# Edits to a minibinder against thioredoxin-like protein 4B

The target is thioredoxin-like protein 4B from Mesangiospermae.

Target sequence: MSSYLLPTLSRKREVDGIIRDTVDKVLVLRFGRCSDAACLQLDDILSKSSREISKFATIALVDIDAEEIQVYVNYFDITLIPSTIFFFNAHHMKMDSGTADHTKWIGSFHSKQDFIDVVEVQNVFSFRYTSIWKIYCPIILEIIGK

Starting binder: SLSAYERMIKAQKKQDRLLKKLMKALAKAQKDLNDPKKRKRLAKALDKAKAHGAKNGFVPPEFQ

All structures and outcomes here were computed from models of the interface, not measured.

## Q12F

Binder Q12, in helix 1, lay against target F125 and made a backbone hydrogen bond with Y129. Under Q12F, predicted affinity hardly moved. The ring met target V121 and V124 instead, so new hydrophobic packing may simply have offset the lost contacts.

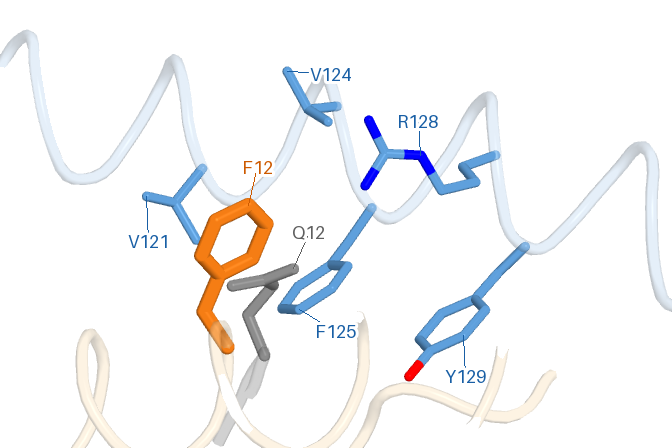
Q12F beside target V121, V124, F125 and Y129, with the old side chain gray, the new one orange and target residues blue. Only one of the repeated predictions is pictured each time, with dashes for its possible hydrogen bonds; a bond that most other predictions lack is treated as absent in the text.

## L2Y

L2, in the binder's N-terminal loop, had no lasting contact with the target. Following L2Y, the complex showed essentially unchanged predicted binding. The tyrosine found no steady partner either.

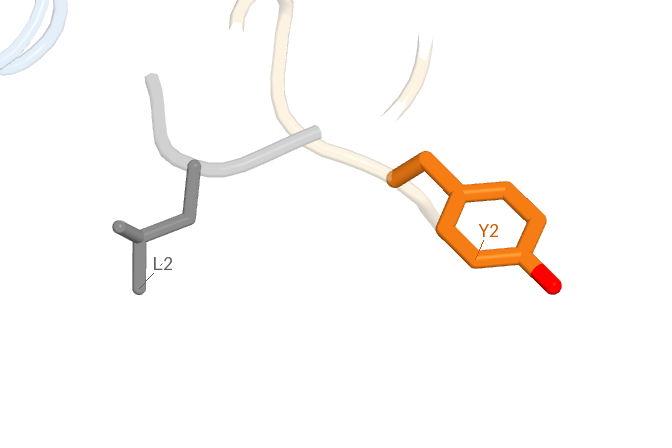
L2Y, with no target residue near enough to draw.

## F58Q

F58, in the binder's C-terminal loop, packed against target F125 and Y129, and its backbone hydrogen-bonded with W133. Applied to the parent, F58Q strongly disfavored modelled binding. The mutant could not be placed reliably, suggesting that a polar amide cannot replace the ring in this aromatic cluster.

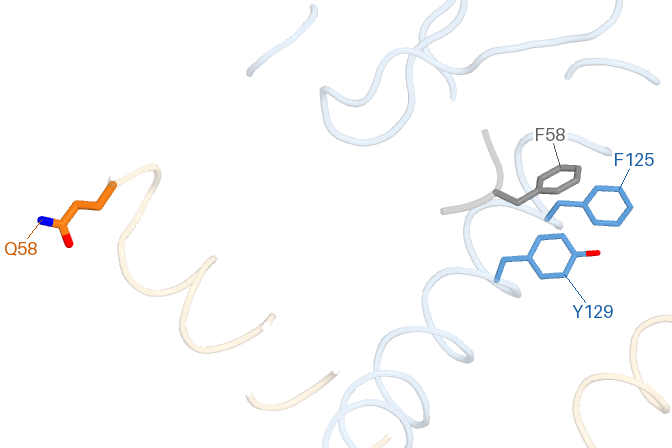
F58Q overlaid on the parent's pose, with target F125 and Y129.

## R7P

R7, in binder helix 1, touched target D96 and S97 and hydrogen-bonded to their backbone. Under R7P, computed affinity stayed about level. Proline kept only the packing on D96. Binder A4 and Y5 lost contacts while M8 and I9 reached target F125, a rearrangement that may have compensated.

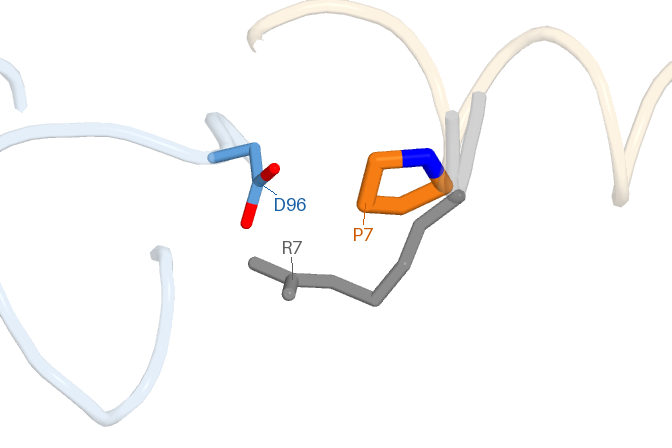
R7P beside target D96.

## L22A

L22, midway along binder helix 1, rested on target I140. Following L22A, predicted binding was much the same. Alanine no longer held that contact, which therefore seemed dispensable, although binder R7 and Q12 made offsetting gains possible by adding contacts with target D96 and Y129.

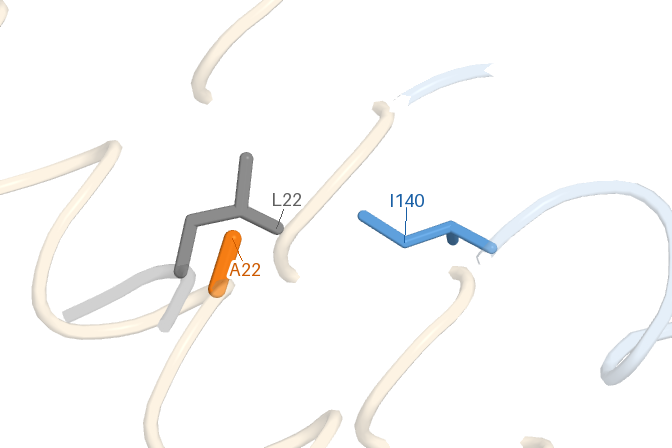
L22A beside target I140.

## R39I

R39, in binder helix 2, leaned on target I143. In the parent, R39I was predicted to disfavor binding heavily. No dependable pose emerged. The lone packing contact hardly explains this, though a short, branched side chain may suit the helix less well than flexible arginine.

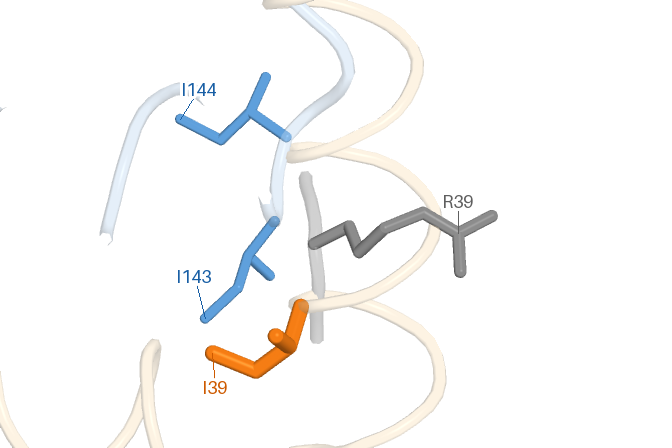
R39I overlaid on the parent's pose, with target I143 and I144.

## K55W

K55, late in binder helix 2, only grazed target K94 and H102. Under K55W, expected affinity fell steeply. The model could not settle on a docking arrangement, perhaps because this polar margin had no room for a rigid indole.

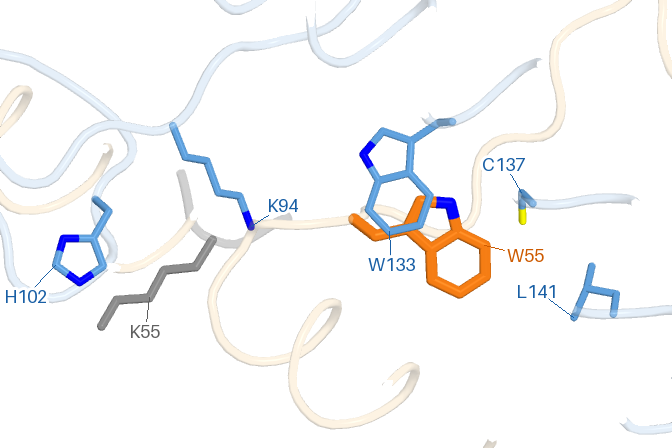
K55W overlaid on the parent's pose, with target K94, H102, W133, C137 and L141.

## L42Y

L42, in binder helix 2, nestled among target I140, I143 and I144. Following L42Y, the complex showed severely impaired predicted binding. Its geometry became uncertain, and tyrosine was probably too long and polar for this aliphatic patch.

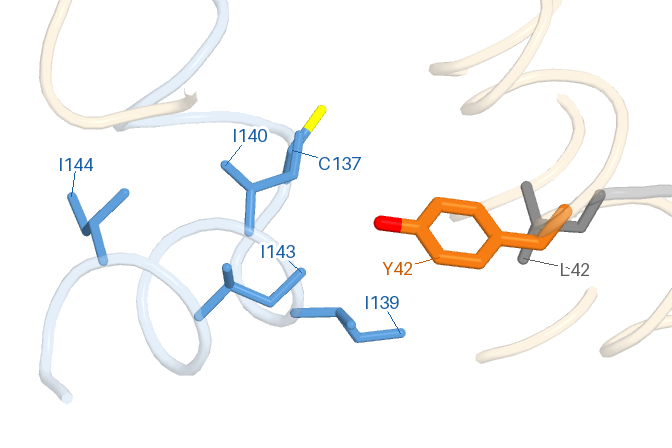
L42Y among target C137, I139, I140, I143 and I144.

## L22F

This edit put a ring at binder position 22, where leucine touched target I140. Applied to the parent, L22F plainly disfavored computed binding. The mutant lacked a trustworthy pose. Since alanine had been tolerated, the extra bulk was a likely cause.

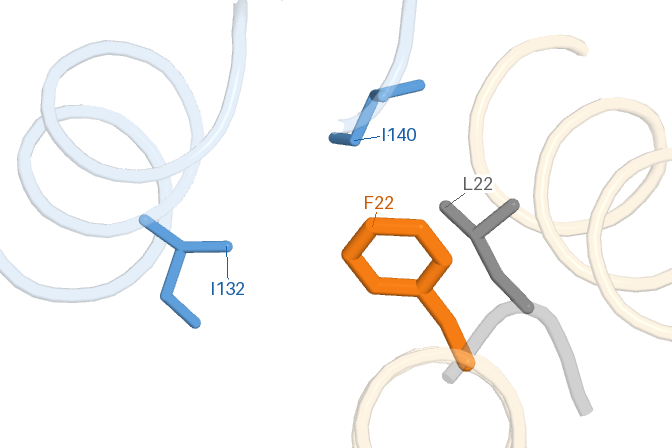
L22F near target I132 and I140.

## Y5F

Y5, early in binder helix 1, lay against target D117. Under Y5F, predicted affinity held roughly steady. Phenylalanine kept that contact and added target V121, implying that the hydroxyl contributed little.

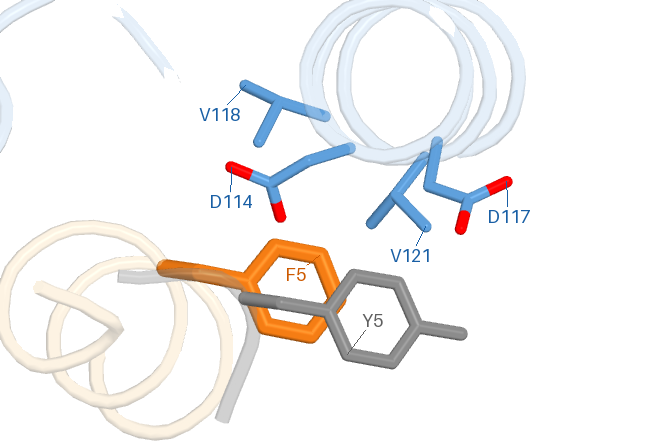
Y5F beside target D114, D117, V118 and V121.

## N56K

N56, at the end of binder helix 2, brushed target K94 and D96. Following N56K, modelled binding showed no real change. Lysine formed a salt bridge with D96, but exposed ion pairs often repay little more than the cost of shedding water.

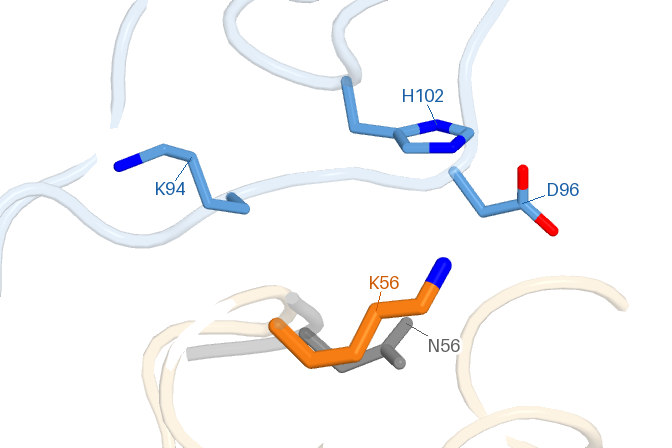
N56K near target K94, D96 and H102.

## L46F

L46, in binder helix 2, packed against target W133 and I140. Applied to the parent, L46F clearly favored predicted binding, and this mutant became the new parent. The ring kept both partners and reached target C137 and L141, apparently filling a hydrophobic hollow that leucine had left partly empty.

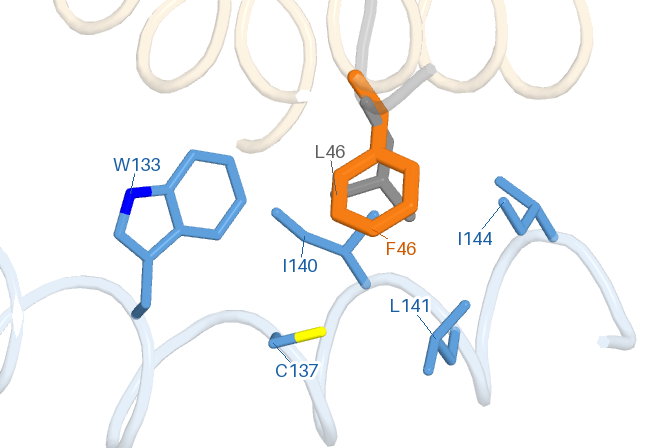
L46F among target W133, C137, I140, L141 and I144.

## A4P

A4, at the start of binder helix 1, sat against target W105 and F109 in the L46F parent. Under A4P, computed affinity dropped sharply. No credible placement was found. Proline is often tolerated at a helix start, so its ring may instead have crowded a site sized for a methyl group.

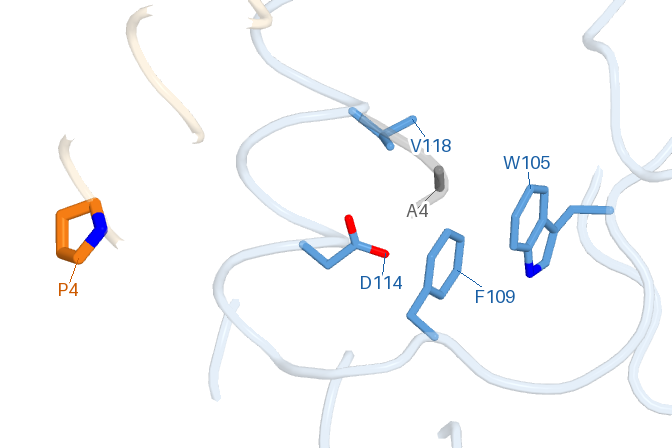
A4P overlaid on the parent's pose, with target W105, F109, D114 and V118.

## F63L

F63, near the binder's C terminus, contacted target W133, K134 and C137. Following F63L, predicted binding remained about the same. Leucine reached the same residues, so an aromatic ring did not appear essential for this packing.

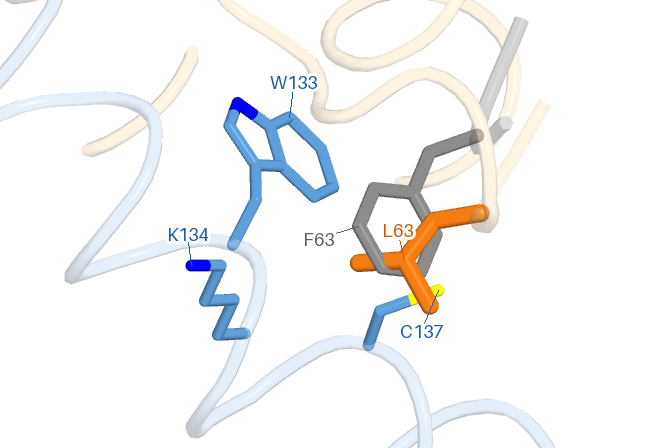
F63L beside target W133, K134 and C137.

## F63Y

This edit added a hydroxyl to binder F63, the ring lying on target W133, K134 and C137. Applied to the parent, F63Y strongly favored modelled binding and was carried forward alongside L46F.

Tyrosine kept the same partners and made no evident hydrogen bond to the target, so local contacts did not explain the gain. Far away, binder S3 picked up target H110 and a hydrogen bond to D114, and R7 reached G98, while Q12 and A49 each gave up an interaction. A subtle reseating of the binder may have been responsible.

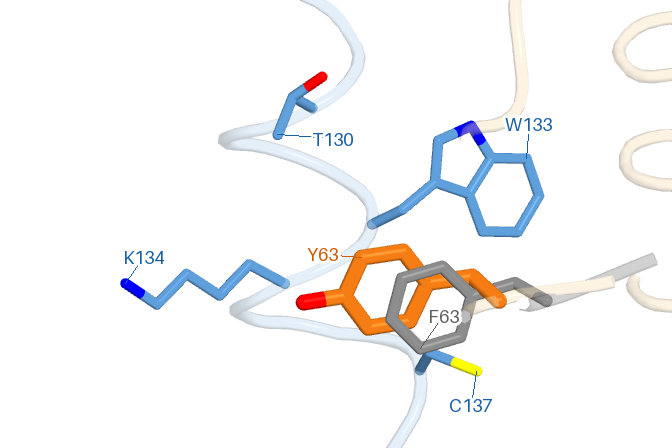
F63Y beside target T130, W133, K134 and C137.

## L2F

In the parent carrying L46F and F63Y, binder L2 skimmed target W105 and H110. Under L2F, predicted affinity declined steeply. The ring found no stable partner, binder R7 left target G98, and F58 lost its backbone hydrogen bond with W133. Tyrosine had been neutral here in the starting design, so ring size alone was no explanation, and the different parent may have mattered.

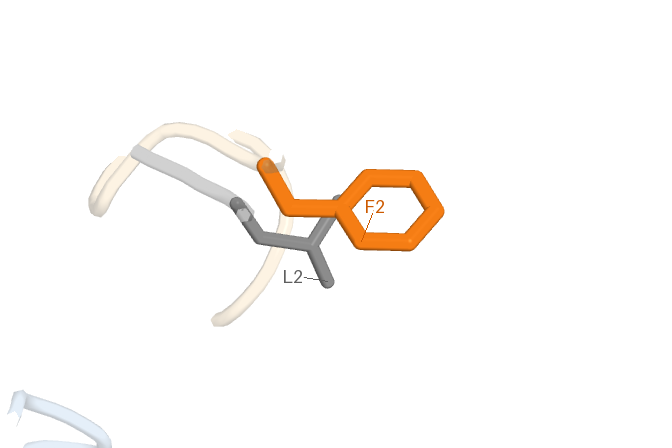
L2F, with no target residue within drawing range.

## M23G

M23, in binder helix 1, covered target Y136. Following M23G, the complex showed greatly impaired computed binding. Glycine scarcely reached Y136, although binder L19 and L22 now touched it. The edit probably cost both packing and helix stability.

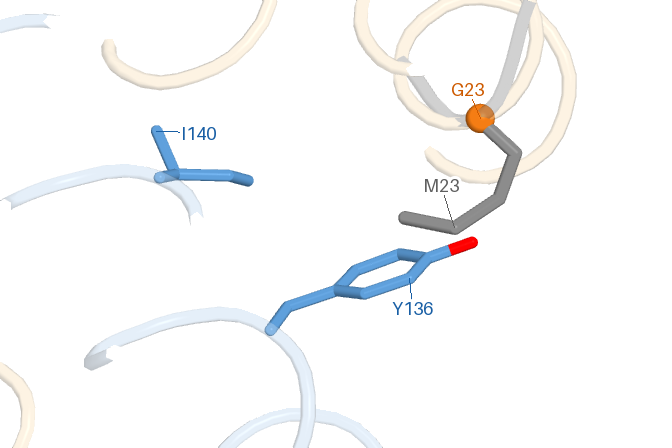
M23G near target Y136 and I140.

## L22Q

Binder L22 still rested on target I140 in this parent. Here L22Q was predicted to disfavor binding severely. The complex could not be modelled with confidence. Together with the alanine and phenylalanine mutants, made from the starting design, this suggested a site that tolerates shrinkage but neither a ring nor a polar amide.

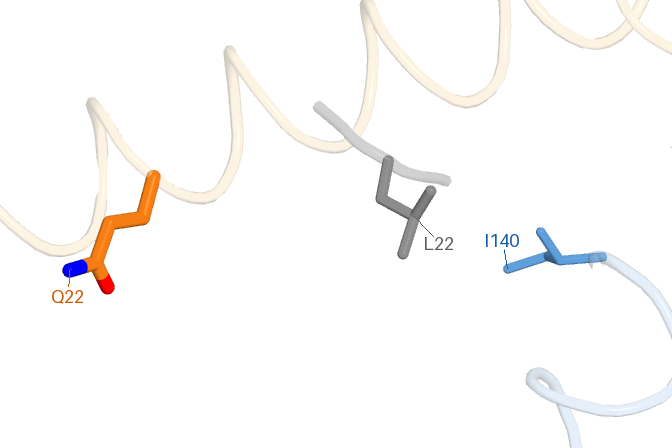
L22Q overlaid on the parent's pose, with target I140.

## A54V

A54, in binder helix 2, made only glancing contact with target K94. Under A54V, expected affinity fell a long way. Valine had no persistent partner, and although binder K55 gained a salt bridge with target D96, S3 lost its hold on H110 and D114. The branched side chain may have disturbed the helix and shifted the binder.

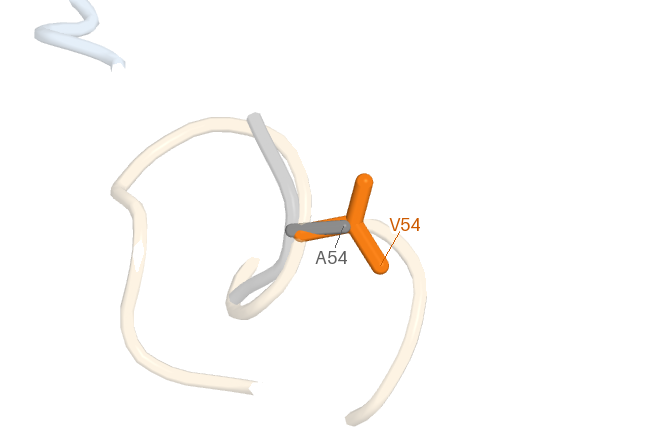
A54V, with no target residue close enough to show.

## The design with L46F and F63Y

The best design carried L46F and F63Y. Its predicted binding was far better than that of the starting binder, and its interface was modelled with confidence.

Final binder: SLSAYERMIKAQKKQDRLLKKLMKALAKAQKDLNDPKKRKRLAKAFDKAKAHGAKNGFVPPEYQ

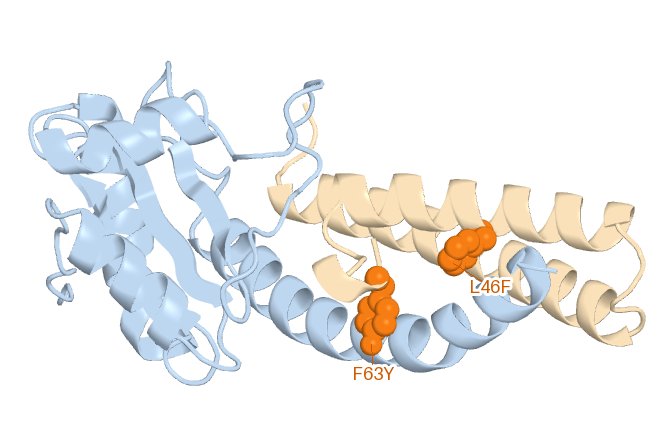
The final complex, with the target pale blue, the binder pale orange and the changed side chains as orange spheres.

## What the target wants from a binder

The predictions favor nonpolar coverage of the target's helical surface from F125 to I144. Binder position 58 did far better with phenylalanine than glutamine against target F125 and Y129. Position 46 preferred phenylalanine to leucine among W133, C137, I140 and L141, whereas position 42 preferred leucine to tyrosine against I140, I143 and I144. Tyrosine was best at 63, for reasons that remained unclear. The models also support keeping methionine at 23 on target Y136, alanine at 4 on W105 and F109, and leucine or alanine at 22.

In the final model, binder M8 and L19 extended the hydrophobic contact and D16 formed a salt bridge with target R128, but none was tested. Binder positions 5, 7, 12 and 56 each accepted a substitution without predicted gain, even where a new contact appeared.

The predictions argue against polar residues at binder positions 22 and 58, rings at 22, 42 and 55, proline at 4 and glycine at 23. Sparse contact did not make a position safe to change: L2F, R39I, K55W and A54V all sharply weakened predicted binding.